Side-chain swaps in a nanobody directed at EspC

The binder covers a mostly helical surface of the excreted virulence factor EspC (type VII ESX diderm) from Streptosporangiales. A methionine and several small alanines form a nonpolar patch there, with arginines and glutamates around it. Nothing here is measured in a laboratory: the structures are computed, and every effect is judged from the modelled interface.

Target sequence: MAVEPVRVSMLAQNTRADARRMTEQALRLRDAAVKLRGNPMMPAWFEATVREQISRCMAAAAELEVAAQRMEEHAGDLLGRRRPR

Starting nanobody (VHH): QVQLVESGGGSVQAGGSLRLSCAASGNIDDIFLLGWFRQAPGKEREGVAALYPYVGLTYYADSVKGRFTVSLDNAKNTVYLQMNSLKPEDTALYYCAAGRGIPAYPFSSTSDYDYWGQGTQVTVSA

The predicted pose of the binder on its target:
Amino acid sequence: MAVEPVRVSMLAQNTRADARRMTEQALRLRDAAVKLRGNPMMPAWFEATVREQISRCMAAAAELEVAAQRMEEHAGDLLGRRRPR
Amino acid sequence: QVQLVESGGGSVQAGGSLRLSCAASGNIDDIFLLGWFRQAPGKEREGVAALYPYVGLTYYADSVKGRFTVSLDNAKNTVYLQMNSLKPEDTALYYCAAGRGIPAYPFSSTSDYDYWGQGTQVTVSA
Repeated sequence: MAVEPVRVSMLAQNTRADARRMTEQALRLRDAAVKLRGNPMMPAWFEATVREQISRCMAAAAELEVAAQRMEEHAGDLLGRRRPR
Repeated sequence: QVQLVESGGGSVQAGGSLRLSCAASGNIDDIFLLGWFRQAPGKEREGVAALYPYVGLTYYADSVKGRFTVSLDNAKNTVYLQMNSLKPEDTALYYCAAGRGIPAYPFSSTSDYDYWGQGTQVTVSA
């Protein structure tokens, strides 16, 4: 059964949506960490840990966005090999 | 509320170097994404380099990796683009840009950047 270009494009769009959700969560974590700066109740290591997790999350999201872009290009190539609609 | 002023453009021979500066002023507390874009005549504006200051992540277009370096001087609120081993293909109007969000990939859309400078011309002769 052949893979339809529309299905490839839909997967790419879902992947982009996931990448955006990851960076939205990263933004919320950063906002929380910034609001807690200087709070004596917070462990000294807290913001450094948050920065590291956000960095990892953003790097992964960027990789997903690039992968999705390549999937969209692939779907477009498949449509170009088929007759125009 | 945020103003960006580029400087440091000019003419240089291939193989040369230039350092662009982008001075930021105004309410910059909300700025989490800093970028350099360029536009050559007859081409679309393209991302060159980007930096997320909070986490220290940097991104580069493939065409400039290993030759260009983006950095930030927090004390001066100034973003730099060090351009080495310049090629005629690097000739373009270079723009500094700043955004309040953290997109998944910093070069996906210019709409991710809320503030733009006027641009500084870089011309690289063979």

Residues are numbered sequentially along each chain, without an antibody scheme. At the start, the binder's CDR2 loop sets Tyr52, Val55 and Leu57 around target Met58, while Phe32 of CDR1 meets target Arg30 and CDR3 reaches from target Ala19 across to Val66. Each variant is made from the running best, initially this design, and compared with it.

(1) Y59F, in CDR2, gives a predicted gain. Binder Tyr59 rests against target Ala62, and phenylalanine keeps that contact. Removing the hydroxyl may suit alanine's nonpolar methyl group, although the contacts themselves show no difference. The swap is carried forward.

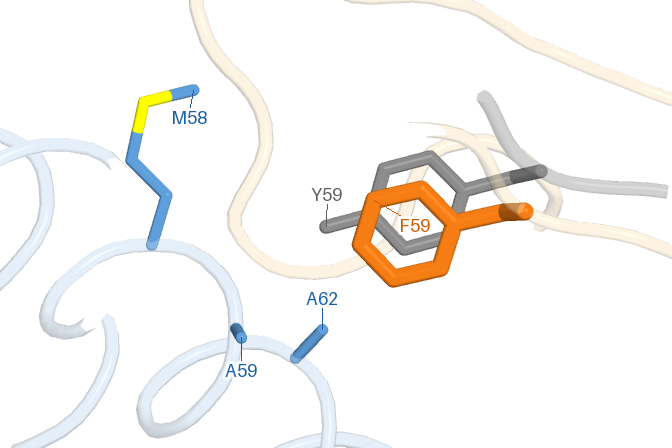
Y59F beside target Met58, Ala59 and Ala62, with the old side chain in gray, the new one in orange and target residues in blue. In every panel, a dashed line is a polar contact in that particular model; the text goes by what most predictions agree on, which may be fewer bonds.

(2) L57F, in CDR2, is predicted to weaken binding greatly. Binder Leu57 lies against target Met58 and Ala59, whereas the phenylalanine variant cannot be placed reliably on the target. A larger, rigid ring probably fits poorly this close to the helix. Leu57 stays.

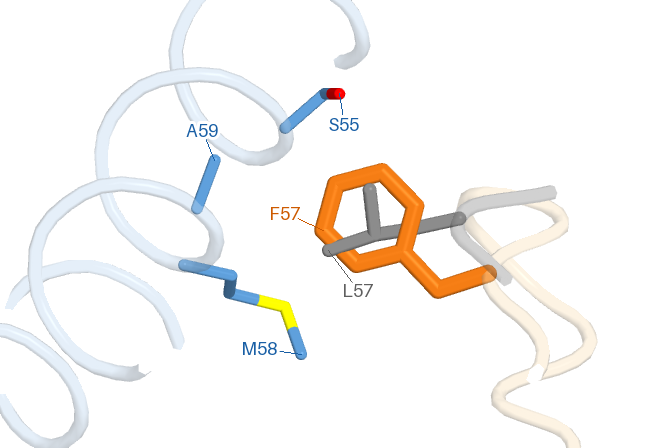
L57F with target Ser55, Met58 and Ala59.

(3) Y54F with F59Y, both in CDR2, gives a large predicted loss. Binder Tyr54 contacts target Arg30 and Arg51 and hydrogen-bonds to Glu47, with a backbone hydrogen bond to Arg51 as well. The variant has no dependable binding pose. F59Y merely restores the starting residue beside target Ala62, so the severity suggests that losing the Tyr54 hydroxyl also matters. Neither swap is kept.

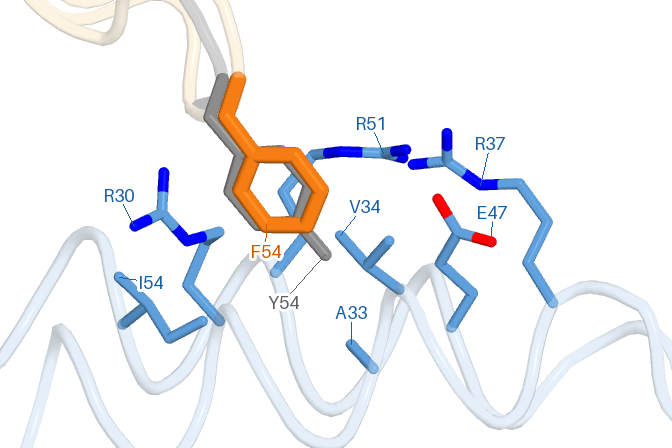
Y54F among target Arg30, Val34, Arg37, Glu47 and Arg51.

(4) Y52K, in CDR2, is computed to be strongly unfavorable. The ring of binder Tyr52 leans on target Met58, and with lysine the binder's placement becomes uncertain. Methionine pairs well with aromatic rings, and a flexible, charged side chain is presumably a poor substitute. The running best stands.

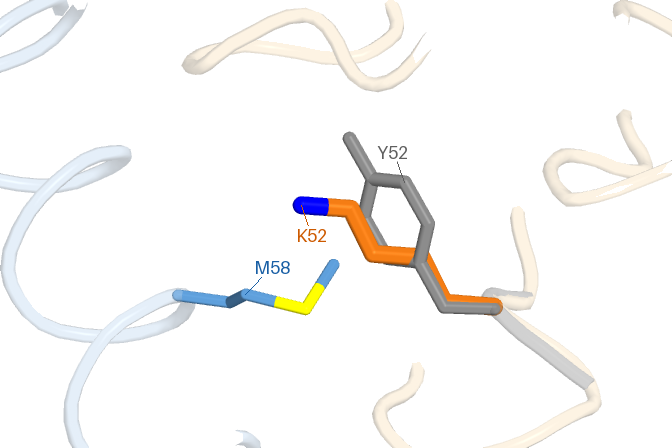
Y52K near target Met58, with the variant laid onto the earlier design's pose.

(5) Y52F leaves predicted binding essentially unchanged. Binder Phe52 meets target Met58 as tyrosine does. Together with the lysine result, this implies that the ring matters here and the hydroxyl is dispensable. The running best retains Tyr52.

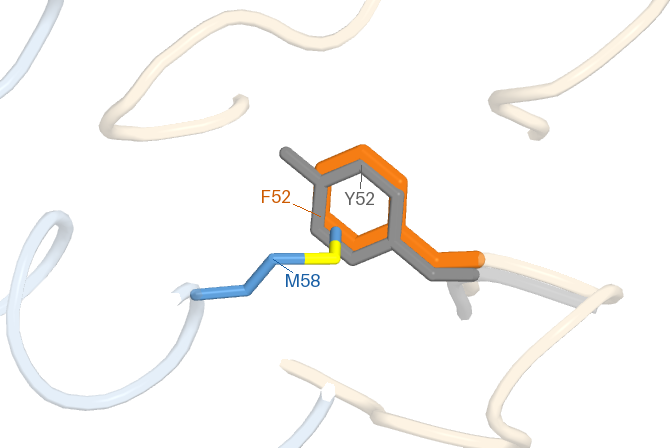
Y52F next to target Met58.

(6) With F32I in CDR1 and A104L in CDR3, predicted binding is sharply reduced. Binder Phe32 contacts target Leu27 and Arg30, while binder Ala104 nestles among target Ala19, Ala61 and Glu65 and shares a backbone-to-backbone hydrogen bond with Ala62. No reliable complex emerges for the variant. Leucine may be too bulky for so close an approach, but the loss of the Phe32 ring could also be responsible. Both swaps are dropped.

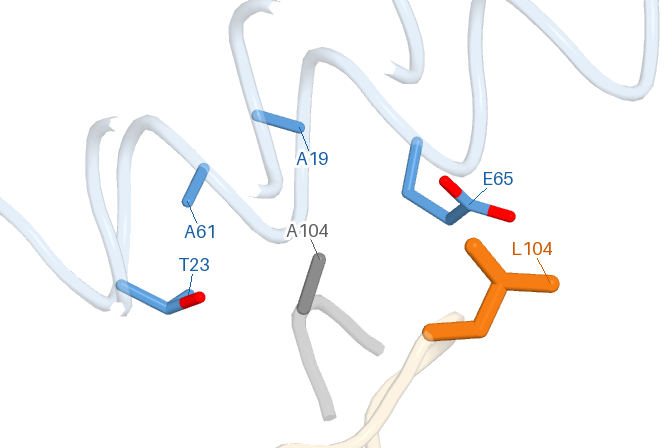
A104L, superposed on the earlier design's pose, with target Ala19, Thr23, Ala61 and Glu65.

(7) F59H gives a predicted loss. Unlike Phe59, binder His59 holds no steady contact with target Ala62, and binder Tyr105 also loses target Val66. New contacts appear elsewhere, including a backbone hydrogen bond between binder Asp29 and target Arg30, but apparently do not compensate. The smaller, more polar ring seems less suited to this nonpolar spot, and Phe59 remains.

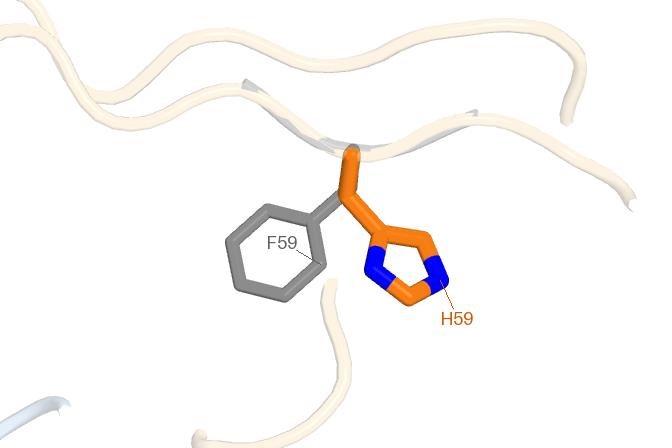
F59H, with the old binder laid onto the new pose and no target residue close enough to draw.

(8) V55I in CDR2 and A104G in CDR3 are together predicted to weaken binding severely. Binder Val55 sits against target Arg51, Ile54 and Ser55, and binder Ala104 against target Ala19, Ala61 and Glu65. The variant's pose is too uncertain to interpret. Isoleucine could crowd the helix, while glycine removes a methyl group and may loosen the loop; the two effects cannot be separated. Neither swap is adopted.

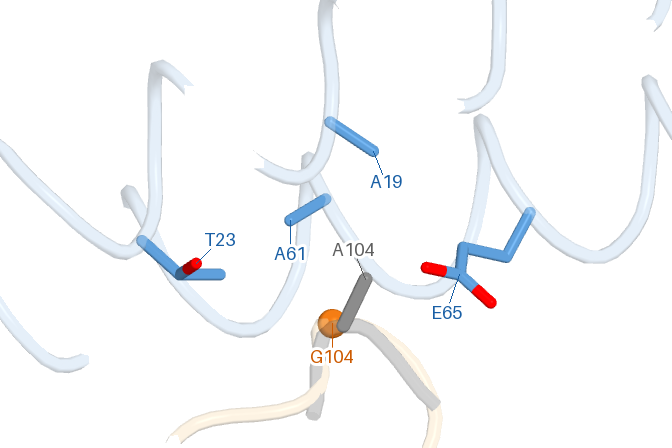
A104G with target Ala19, Thr23, Ala61 and Glu65.

(9) With Y52F in CDR2 and P103N in CDR3, predicted binding is improved. Binder Phe52 stays on target Met58. Binder Pro103 only grazes target Thr23, and Asn103 lightly brushes Arg20, Thr23 and Glu65. Elsewhere, binder Val55 gains contact with target Met58 and a backbone hydrogen bond to Ser55. Against this, binder Tyr54 loses its backbone bond to target Arg51, binder Ile102 loosens from target Thr23 and Leu27, and binder Arg100 nears the like-charged target Arg30. Because Y52F alone is neutral, P103N probably drives the gain, perhaps by letting the loops settle differently. Both swaps enter the running best.

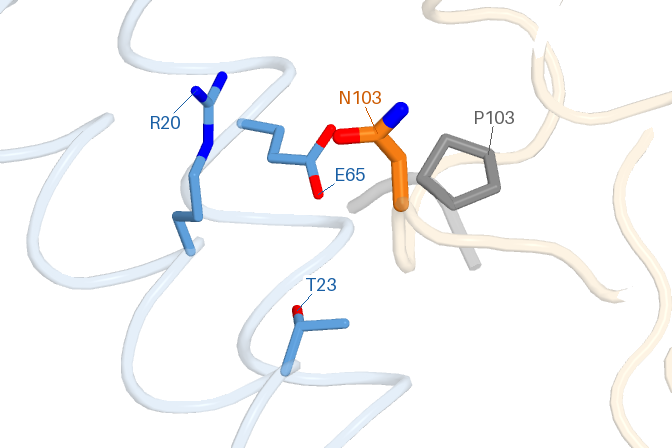
P103N with target Arg20, Thr23 and Glu65.

(10) Y54F with F59V is computed to be highly unfavorable. Binder Phe54 still lies against target Arg30, Glu47 and Arg51, and gains target Ile54 and a backbone bond to Arg51. However, it lacks tyrosine's hydrogen bond to Glu47 and its contacts with Val34 and Arg37. Binder Val59 loses the contact with target Ala62, and binder Val55 and Leu57 come away from target Met58. Both the missing hydroxyl and the shorter side chain plausibly contribute. The pair is discarded.

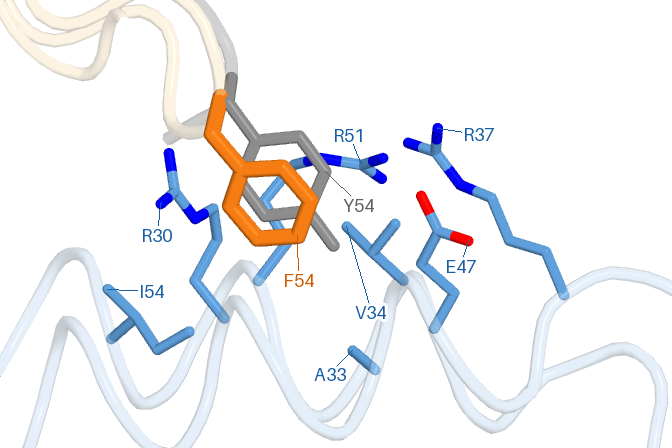
Y54F with target Arg30, Val34, Arg37, Glu47, Arg51 and Ile54.

(11) L57Y with N103Y brings a large predicted loss. In the running best, binder Leu57 rests on target Met58 and Ala59, while binder Asn103 skims target Arg20, Thr23 and Glu65. With both tyrosines, no trustworthy pose is found. This echoes L57F and fits a poor tolerance for rings at binder position 57, though bulk at 103 may add to it. The running best is unchanged.

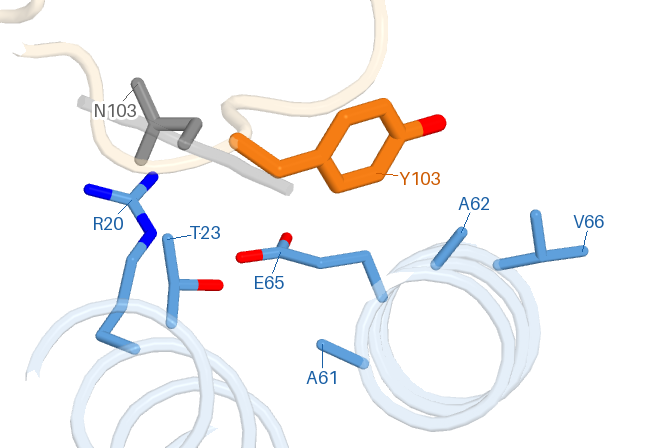
N103Y with target Arg20, Thr23, Ala61, Ala62, Glu65 and Val66.

(12) Y54R with N103P is predicted to weaken binding greatly. Binder Tyr54 lies among target Arg30, Val34, Arg37 and Arg51 and bonds to Glu47, whereas the variant has no well-defined placement. Arginine might pair with that glutamate, but would likely be repelled by the surrounding arginines. Restoring binder Pro103 also undoes a probably helpful swap, so the cause may be shared. Neither is retained.

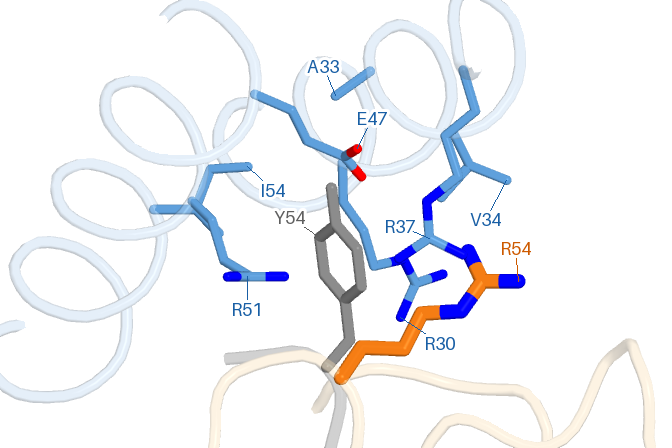
Y54R, laid onto the earlier design's pose, amid target Arg30, Val34, Arg37, Glu47 and Arg51.

(13) D30S, in CDR1, is computed to be about neutral. Neither aspartate nor serine at binder position 30 touches the target steadily, which may explain why removing the charge matters so little. The binder keeps Asp30.

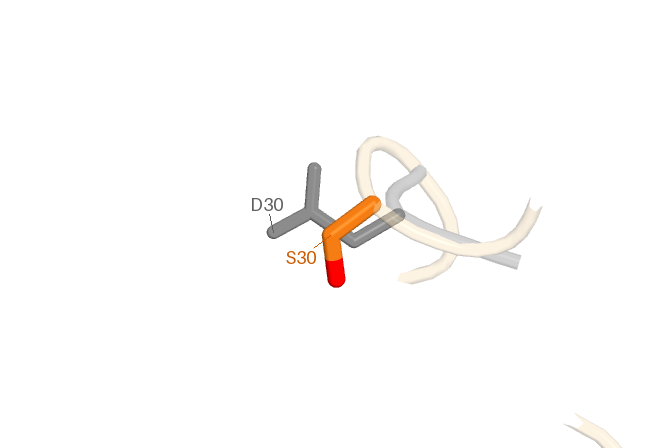
D30S, with no target residue near enough to be drawn.

(14) I28T in CDR1 and I102R in CDR3 are together predicted to strengthen binding. Binder position 28 has no lasting target contact before or after, and binder Arg102, like Ile102, only brushes target Thr23 and Leu27. Both swaps make a peripheral position more polar, but the contacts do not explain the gain, and neither swap can be credited alone. Both are carried forward.

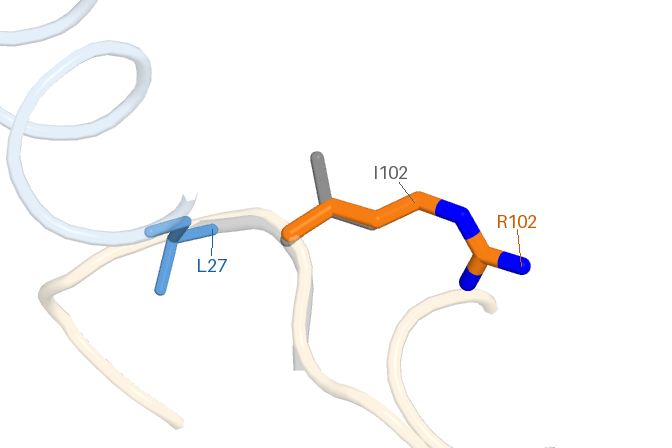
I102R beside target Leu27.

(15) With Y54Q in CDR2 and Y105N in CDR3, predicted binding is greatly reduced. Binder Tyr54 spans target Arg30, Val34, Arg37 and Arg51 and bonds to Glu47. Binder Tyr105 covers target Ala62, Glu65 and Val66, with a backbone hydrogen bond to Glu65. The variant cannot be positioned with confidence. Amides can form hydrogen bonds, but probably cannot replace the broad surface of one or both rings. Both tyrosines stay.

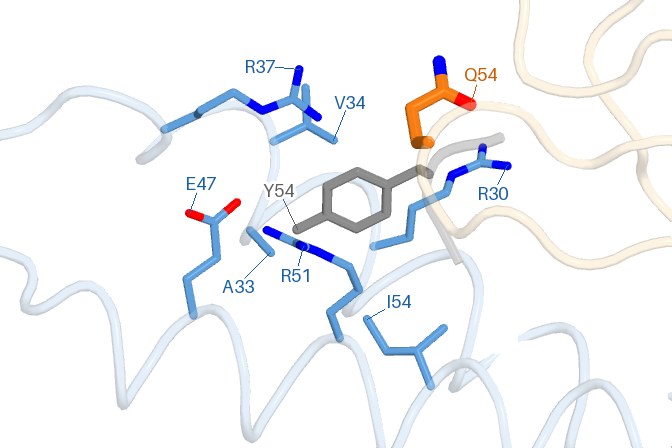
Y54Q, overlaid on the earlier design's pose, with target Arg30, Val34, Arg37, Glu47 and Arg51.

(16) Y105L gives a large predicted loss. Binder Leu105 still touches target Glu65, but loses the backbone bond to it and trades Ala62 and Val66 for Ala19, Arg20 and Ala61. Farther away, binder Phe32 and Tyr54 shift from target Val34 to target Leu27 and Ile54, respectively, and binder Val55 loses its backbone bond to target Ser55. The tyrosine therefore appears to help seat the whole binder, and it is retained.

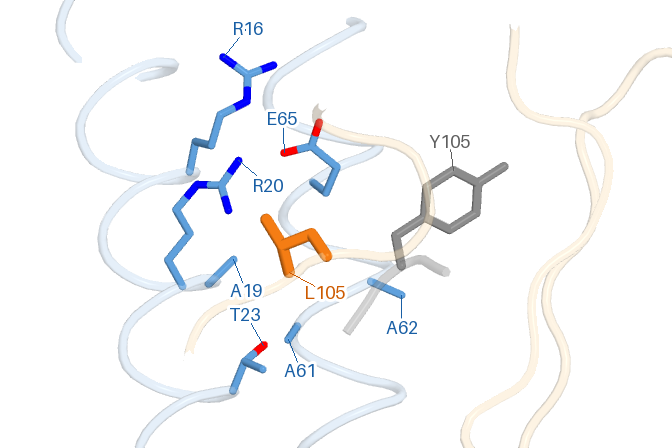
Y105L with target Arg16, Ala19, Arg20, Thr23, Ala61, Ala62 and Glu65.

The best design overall is variant 14, which carries I28T, Y52F, Y59F, I102R and P103N. It shows a large predicted gain over the start, and its interface is modelled with confidence.

Final sequence: QVQLVESGGGSVQAGGSLRLSCAASGNTDDIFLLGWFRQAPGKEREGVAALFPYVGLTFYADSVKGRFTVSLDNAKNTVYLQMNSLKPEDTALYYCAAGRGRNAYPFSSTSDYDYWGQGTQVTVSA

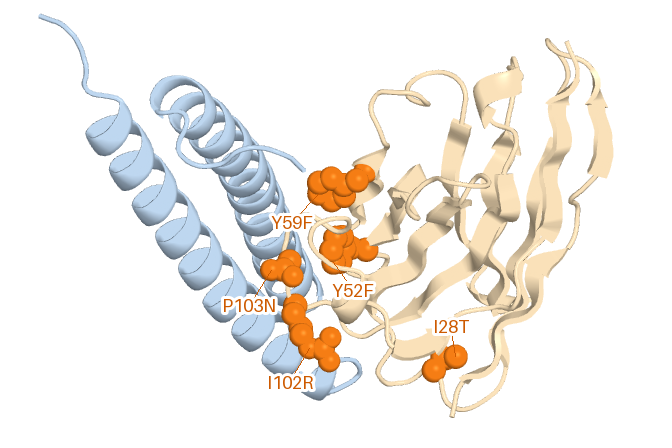
The final complex, with the target in pale blue, the binder in pale orange and side chains that differ from the start as orange spheres.

The predictions favor a binder that covers the helix around target Met58 and Ala62 with closely fitted nonpolar side chains. In the binder, that means phenylalanine or tyrosine at 52, leucine at 57 and phenylalanine at 59, with Val55 alongside. They also favor a tyrosine at each end of this patch: binder Tyr54 lies among the target's arginines and hydrogen-bonds to Glu47, and binder Tyr105 covers target Ala62, Glu65 and Val66. The small binder Ala104 sits close to the helix, and binder Phe32 rests on target Arg30 and Val34. The evidence for binder positions 32, 54, 55 and 104 comes only from paired swaps, so those preferences are less certain.

At the rim, the predictions accommodate polar binder residues such as Thr28, Arg102 and Asn103. The final model also has binder Ser108 hydrogen-bonded to target Glu65 and binder Arg100 in a salt bridge with target Asp31, though no swap tests either. The predictions argue against lysine at binder position 52, aromatic rings at 57, histidine at 59 and leucine at 105 and, more tentatively, against replacing Tyr54 or changing the size of Ala104.